User: The target is a GPW/gp25 family protein from an unclassified Acidovorax, possibly just one domain of it: MDAIHTITASDWQLAIGQPGKALTGLADIAQCFRVILTTPKGSDPLRPDFGSDVWQYVDWPIAQALPHLVRECWDAITLWEPRVTLESIKPRQGDEPHQVVVAIAWRVAGQGATQNAEVAL

The starting nanobody, numbered sequentially along its chain, is: QVQLQESGGGLVQAGGSLRLSCAASGSTISDYTMGWYRQAPGKQRELVAVINLRVYWYADSVKGRFTISRDNAKNTVYLQMDSLRPEDTAVYYCNAKDLYLGGREYWGQGTQVTVSS

Co-folded model of the target and the binder:
């Protein structure tokens, strides 16, 4: 058995800016997306492969970055957040200079309702 | 293409144990997030436990009672179910989700678990 722990907001108290307040349900999953995508691989020495490599592409012109951002977001989320089935990853230019926003559509497997979240990189 | 076959279901009294197996063919399970889902009559299918090469997770309703594990040599995932309760009665499904972009999701046919009081 190689898996050693689960990444969730409730398990890790990952509600950034709200210490001690656990996120539950759909908010928990969306928070996990934020942590996964905004943590560069190698930045946690206890889990050196945790996170994503999206940071490598955020300085690129958006048209050139899109396929890489889609791949990196998809692969990182499917590895580190196993409770979801992804439907789409759509990066876009955000409202602020130099901001990339990733729209994520997913569902909890066995349920039909599509859920949506956005993560600012 | 991955094919999944569940086994190990049956009738058991409350407090008892069962071990479910999910044998995979067509690809190695190390490339997938493997999961156990269940569906009771009239309810939506719900995630029970999931495992991949990095993480595992359990629903709160089964924590401490159920254990997901895998045997890569046999290409099989297990769900050990202890301290079973009548509310655990459901059809249990094995699921495999590819870890990479463009990957697919596969389902087994299910195995019935019935817990009598």
């Amino acid at each position: 058995m190689d898996a050693i722990h689960t990444i969730t907001a409730s398990d890790w108290q990952l509600a950034i800016g709200q210490p001690g307040k656990a996120l539950t349900g759909l908010a928990d999953i969306a928070q996990c997306f934020r942590v996964i995508l905004t943590t560069p691989k190698g930045s946690d020495p206890l889990r050196p492969d945790f996170g994503s490599d999206v940071w490598q592409y955020v300085d690129w012109p958006i048209a050139q970055a899109l396929p890489h951002l889609v791949r990196e977001c998809w692969d990182a989320i499917t590895l580190w957040e196993p409770r979801v089935t992804l439907e789409s990853i759509k990066p876009r230019q955000g409202d602020e200079p130099h901001q990339v926003v990733v729209a994520i559509a997913w569902r909890v497997a066995g349920q039909g309702a599509t859920q949506n979240a956005e993560v600012a990189l | 293409q991955v094919q999944l076959q569940e086994s190990g279901g049956g009738l058991v009294q409350a407090g008892g144990s069962l071990r479910l197996s999910c044998a995979a063919s067509g690809s190695t399970i190390s490339d997938y997030t493997m999961g156990w889902y269940r569906q009771a009559p009239g309810k939506q299918r719900e995630l029970v436990a999931v495992i991949n090469l990095r993480v595992y997770w359990y629903a709160d309703s089964v924590k401490g009672r159920f254990t997901i594990s895998r045997d890569n040599a046999k290409n099989t995932v297990y769900l050990q179910m202890d301290s079973l309760r009548p509310e655990d009665t459901a059809v249990y499904y094995c699921n495999a989700k590819d870890l990479y972009l463009g990957g697919r999701e596969y389902w087994g046919q299910g195995t019935q678990v019935t817990v009598s009081s």

Advisor: All structures and outcomes here are computed predictions, with no binding measurements behind them.

User: What does Asp98Tyr do in the nanobody's CDR3?

Advisor: The mutant ranks higher and becomes the running best. Aspartate and tyrosine both only graze the target's Thr78, so the contacts don't explain the gain.

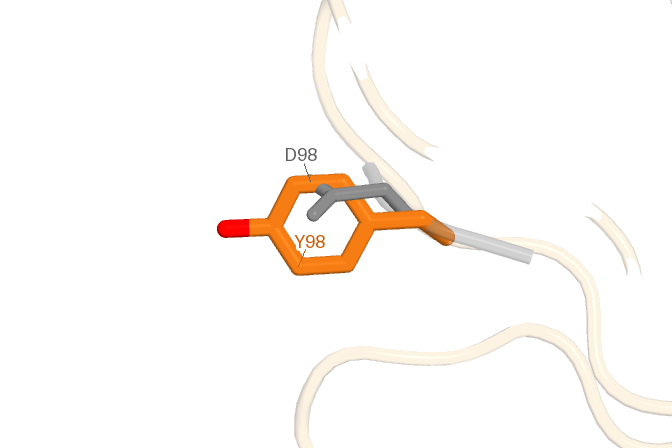
Asp98Tyr, with no target residue near enough to draw; close-ups show old side chains in gray, new ones in orange and target residues in blue. Here and below, any dashes link polar atoms that lie close in one sampled model; the text counts only contacts that most of the models share.

User: What about adding Ile51Phe in CDR2 and Leu99His in CDR3?

Advisor: The modelled interface deteriorates, so neither is kept. Position 51 has no stable target contact either way. Leu99 rests against the target's Thr78 and Leu79, whereas histidine only hydrogen-bonds to Thr78 through its backbone. The pose shifts, and the binder's Leu53 also leaves Leu79. Lost hydrophobic contact may matter, though Phe51 could contribute.

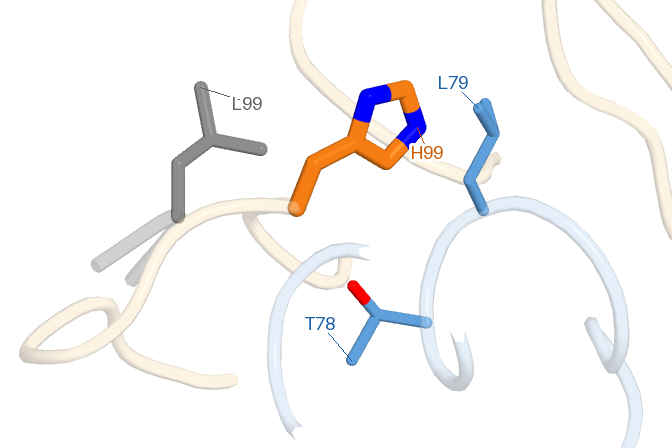
Leu99His with the target's Thr78 and Leu79.

User: How do Trp57Asn in CDR2 and Lys97Gln in CDR3 fare?

Advisor: They rank about level with the running best and are not adopted. Asparagine keeps tryptophan's contact with the target's Arg83. Glutamine gives up lysine's hydrogen bonds to the backbone of target Pro82 and Val84, and only brushes Thr85. In the shifted pose, a new backbone hydrogen bond from framework Arg45 to target Gln111 may compensate.

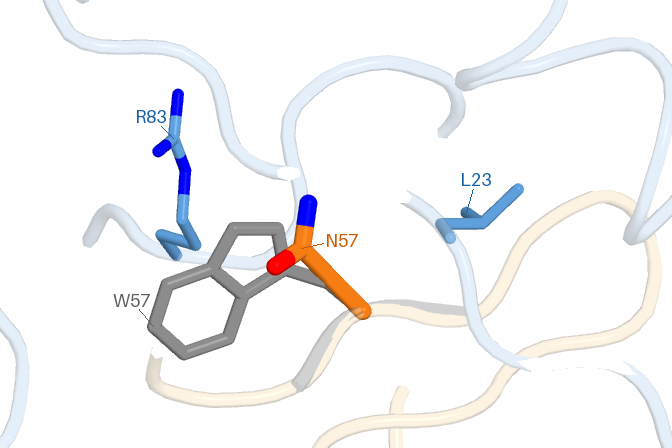
Trp57Asn with the target's Leu23 and Arg83, the old binder laid onto the new pose.

User: And Thr33Pro in CDR1 with Leu101Ile in CDR3?

Advisor: This mutant is far less likely to bind, by the model, and is dropped. Thr33 lay against the target's Pro82, and Leu101 against the helical Val70, Arg71 and Trp74, with a backbone hydrogen bond to Asp75. The mutant cannot be placed reliably. Proline might distort CDR1, or isoleucine might fit the helix poorly.

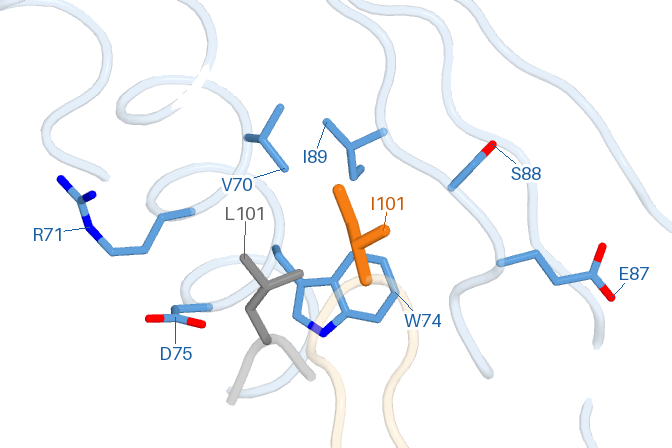
Leu101Ile, laid onto the earlier design's pose, with target residues including Val70, Arg71, Trp74 and Asp75.

User: What happens with Tyr56Lys in CDR2?

Advisor: The ranking hardly moves, and Tyr56 stays. Tyrosine skims the target's Ile4 and His5. Lysine forms a salt bridge with Asp2, contacts Ile4 and Thr6, and pairs its backbone with His5 and Ile7. That N-terminal stretch may be too flexible for extra bonds to pay off.

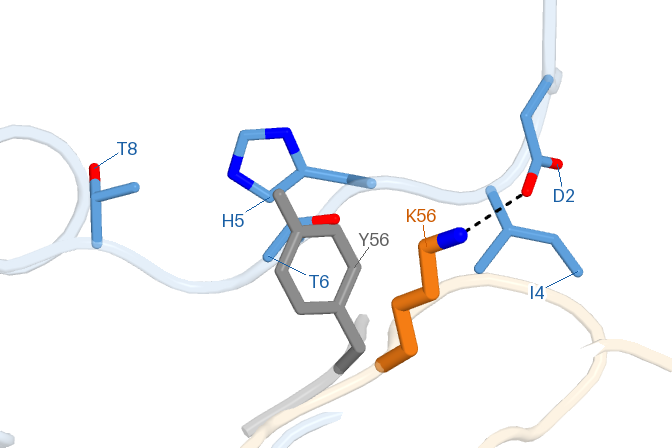
Tyr56Lys with the target's Asp2, Ile4, His5 and Thr6.

User: And its neighbor, with Val55Gly?

Advisor: The modelled interface deteriorates sharply, so valine stays. It sits against the target's Trp80 and Pro82, while glycine merely grazes Trp12. The pose moves, separating binder Thr33 from Pro82 and binder Trp57 from Arg83. The valine side chain probably serves as a hydrophobic anchor.

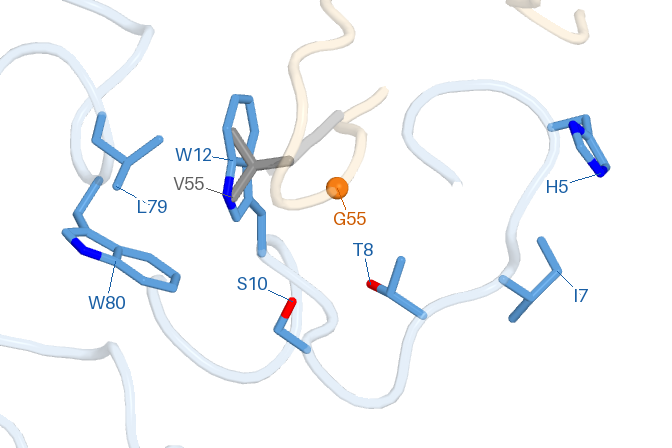
Val55Gly with target residues including Trp12, Leu79 and Trp80.

User: What do Leu53Ile in CDR2 and Tyr100Phe in CDR3 do?

Advisor: By the model, binding is about as likely as before, and neither is retained. Isoleucine meets the target's Leu79 as leucine did, and phenylalanine lies against target Asp75 as tyrosine did. The tyrosine hydroxyl therefore seems dispensable.

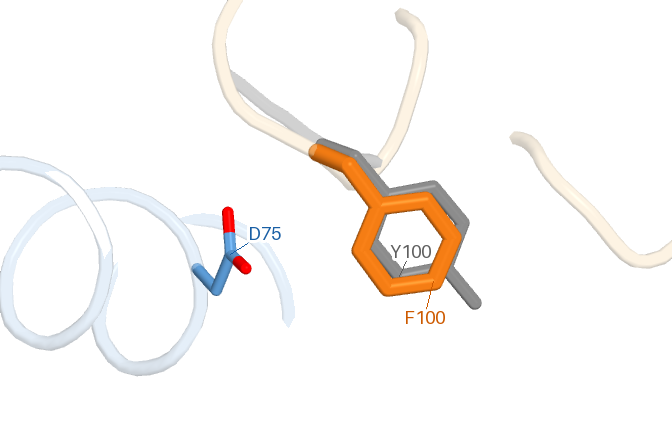
Tyr100Phe with the target's Asp75.

User: How about Val55Ile with Tyr56His?

Advisor: The modelled interface improves, making this the running best, with Tyr98 carried along. Isoleucine keeps valine's contacts with target Trp80 and Pro82, while histidine loses tyrosine's faint touch on the N-terminus. The pose shifts: framework Tyr37 and Arg45 engage target Gly110, and Arg45 also bonds to Gln111. Binder Thr33 and Lys97 let go of Pro82, and Glu105 loses its hydrogen bond to target Thr85. Isoleucine may fill the hydrophobic patch better, but neither mutation can be credited alone.

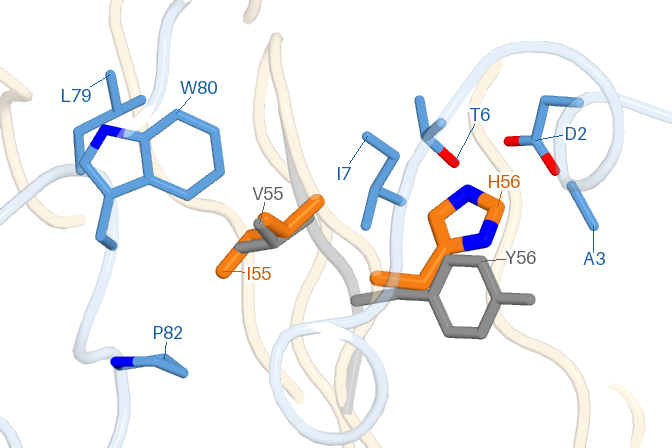
Val55Ile and Tyr56His with target residues including Leu79, Trp80 and Pro82.

User: What comes of Ile51Tyr with Tyr98Arg?

Advisor: The pair ranks much lower and is discarded. Position 51 still has no lasting target contact, and arginine, like tyrosine, only brushes target Thr78. Elsewhere, binder Leu53 loses target Leu79, and binder Tyr100 loses target Asp75. This suggests an indirect effect on loop shape, from either mutation or both.

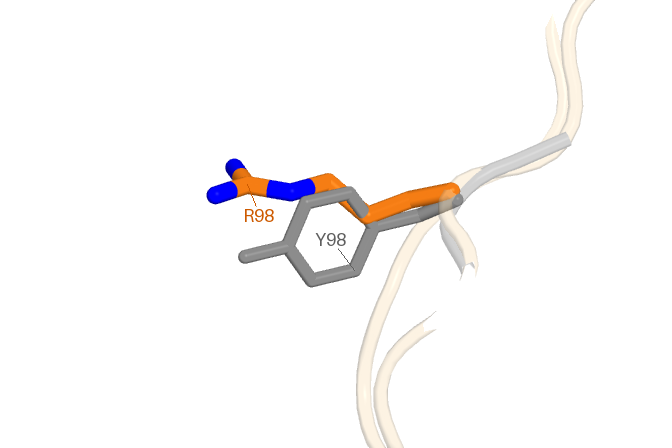
Tyr98Arg, with no target residue close enough to draw.

User: And Val50Asn in CDR2?

Advisor: The modelled interface is neither better nor worse, and valine remains. Asparagine trades nonpolar contact with the target's Pro82 for a hydrogen bond to its backbone. Framework Leu47 gains contact with target Ala109, while framework Trp107 leaves target Gly110. These exchanges appear to balance.

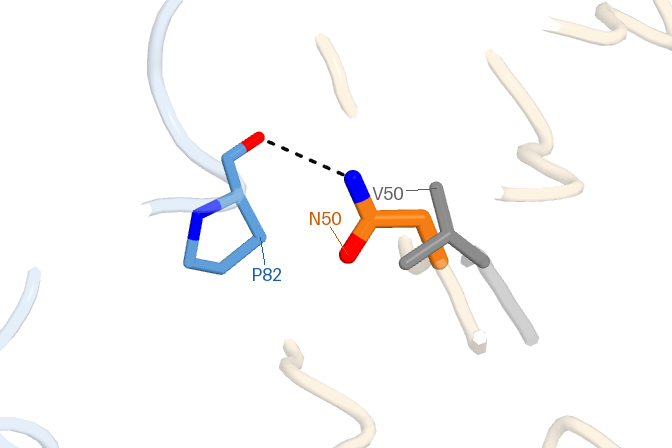
Val50Asn with the target's Pro82.

User: What does Ile55Gly do?

Advisor: Binding becomes much less likely, by the model, so isoleucine stays. Glycine loses the target's Trp80 and Pro82 and finds no stable replacement. This echoes Val55Gly and supports the idea of an anchor.

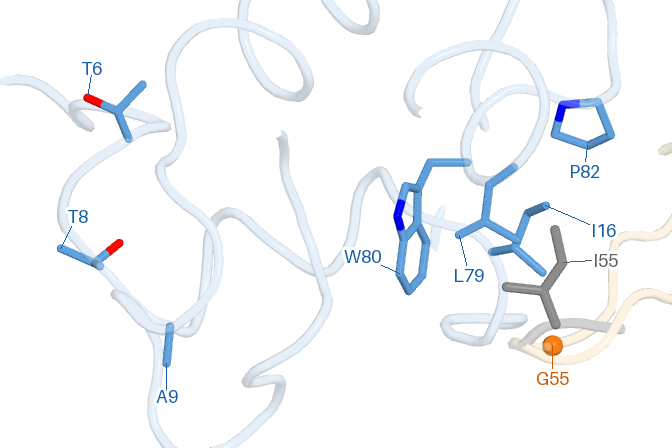
Ile55Gly with target residues including Leu79, Trp80 and Pro82.

User: And Ile55Ala?

Advisor: It ranks lower and is set aside, though it falls less than glycine. Alanine still reaches target Pro82 but not Trp80. The pose shifts, returning binder Thr33 and Lys97 to Pro82 while the framework loses contacts with target Gly110 and Gln111. A methyl group seems to do only part of isoleucine's job.

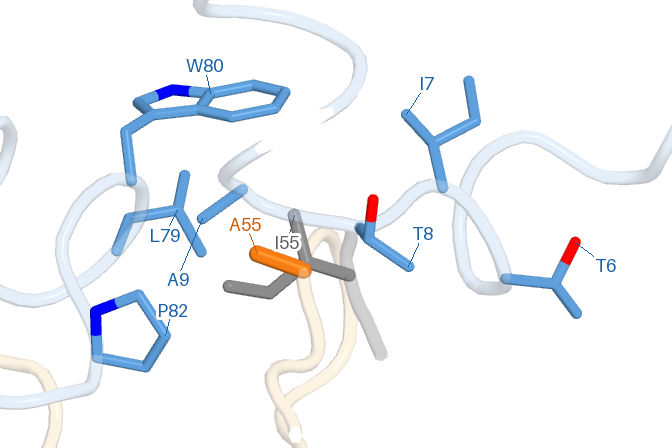
Ile55Ala with target residues including Leu79, Trp80 and Pro82.

User: What about Ile55Asn with Leu101Tyr?

Advisor: By the model, this mutant is less likely to bind, and the running best stands. Asparagine keeps target Pro82 but replaces nonpolar contact with Trp80 by a hydrogen bond to its backbone. Tyrosine preserves leucine's contacts on the target helix. Framework contacts with target Gly110 and Gln111 are again lost. Polarity at 55 is a plausible cause, though Tyr101 cannot be excluded.

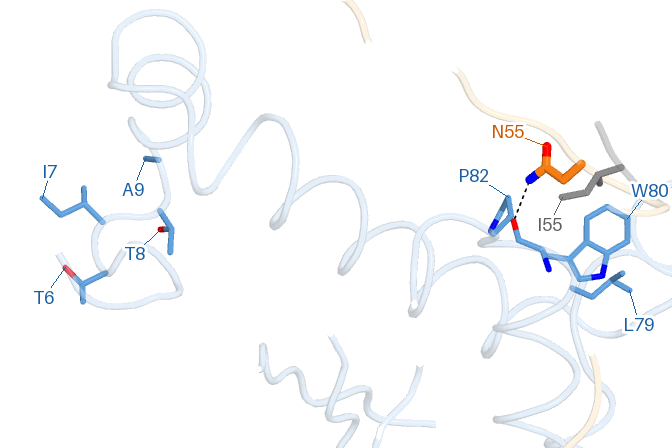
Ile55Asn with target residues including Leu79, Trp80 and Pro82.

User: How does Ile55Trp do alongside His56Tyr?

Advisor: The modelled interface deteriorates greatly, and both are rejected. Tryptophan keeps target Trp80 and Pro82, adds Trp12 and Leu79, and hydrogen-bonds to the Leu79 backbone. Tyrosine grazes Trp12, where histidine had no steady partner. However, binder Trp57 loses Pro82, and Arg45 and Lys97 lose hydrogen bonds to target Gly110 and Thr85, respectively. Since earlier designs tolerated Tyr56, tryptophan's bulk is the likelier problem.

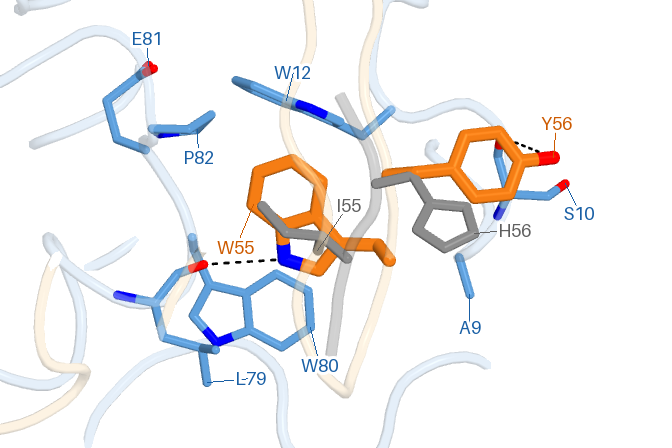
Ile55Trp and His56Tyr with target residues including Trp12, Leu79, Trp80 and Pro82.

User: What is the effect of Arg54Asn in CDR2?

Advisor: The mutant ranks far lower, so arginine is kept. Arg54 forms a salt bridge with the target's Asp49 and lies along Leu79 and Trp80. The shorter, neutral asparagine retains only Trp80, and the pose shifts. Both charge and reach probably matter here.

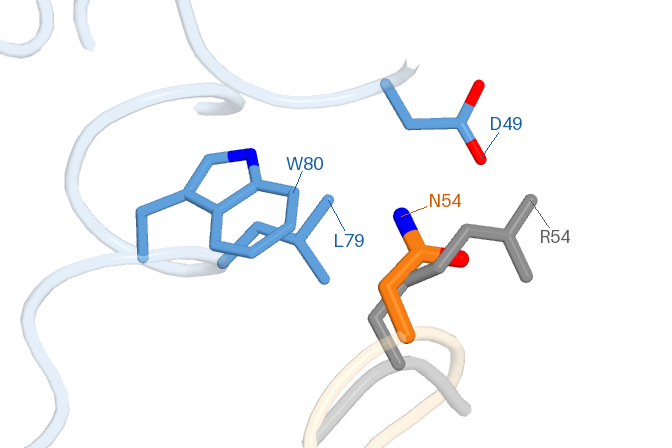
Arg54Asn with the target's Asp49, Leu79 and Trp80.

User: And Trp57Asn with Leu101Thr?

Advisor: Together they make binding far less likely, by the model, and neither is carried forward. Trp57 covers the target's Ala9, Pro82 and Arg83, but asparagine holds none of them. Threonine adds a hydrogen bond to target Asp75 yet loses Val70, and the pose moves. Trp57Asn was tolerated in an earlier pairing, which points toward Thr101, but tryptophan has more contact to lose in this design.

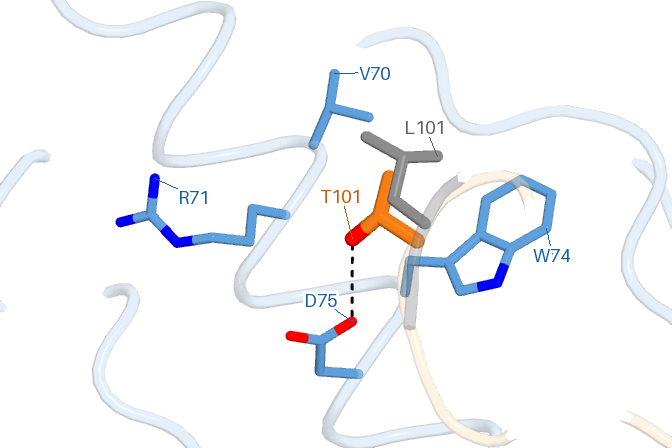
Leu101Thr with the target's Val70, Arg71, Trp74 and Asp75.

User: What does Tyr98Thr do?

Advisor: The modelled interface deteriorates, and tyrosine stays. Both residues only skim target Thr78, but with threonine the binder's Tyr100 loses target Asp75. Tyr98 may help shape CDR3, which would also fit the results with aspartate and arginine.

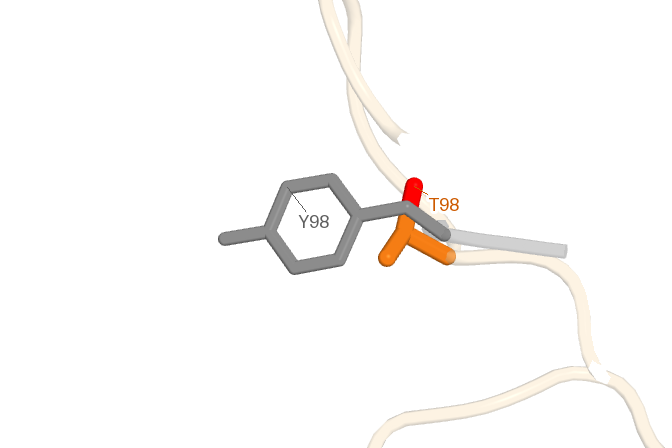
Tyr98Thr, with no target residue close enough to draw.

User: Which design is best overall?

Advisor: The one carrying Asp98Tyr, Val55Ile and Tyr56His, which ranks above the start and has a confidently predicted interface: QVQLQESGGGLVQAGGSLRLSCAASGSTISDYTMGWYRQAPGKQRELVAVINLRIHWYADSVKGRFTISRDNAKNTVYLQMDSLRPEDTAVYYCNAKYLYLGGREYWGQGTQVTVSS

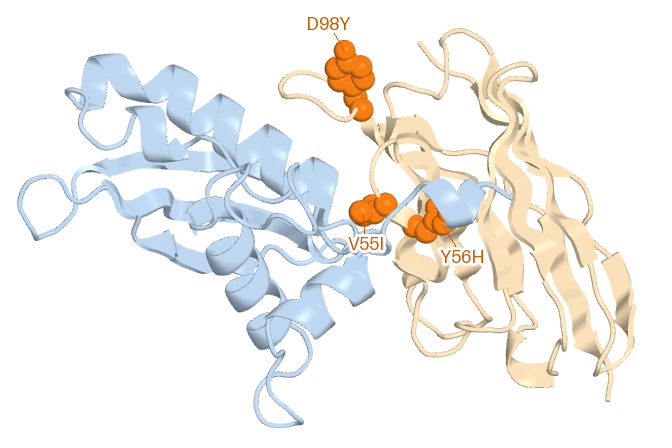
The final complex, with the target in pale blue, the binder in pale orange and side chains that differ from the start as orange spheres.

User: What does this target want from a binder?

Advisor: The predictions favor a medium-sized hydrophobic residue at binder position 55, isoleucine or valine, against target Trp80 and Pro82. Beside it they favor a long, positive side chain, Arg54, reaching target Asp49. In CDR3 they favor Tyr98, apparently for indirect reasons. Leucines at 99 and 101, on target Leu79 and the Val70 to Trp74 helical patch, also look useful, as does Trp57 over target Pro82 and Arg83, though that evidence comes from paired mutations. Framework contacts with target Ala109 to Gln111 complete the interface.

Position 50 tolerates asparagine, 53 isoleucine, 56 lysine and 100 phenylalanine. The predictions argue against glycine or alanine at 55, asparagine at 54 and threonine at 98. Less certainly, they disfavor polar or very bulky residues at 55, aromatics at 51 and proline at 33. Extra hydrogen bonds or contacts are not enough by themselves to raise a design's rank.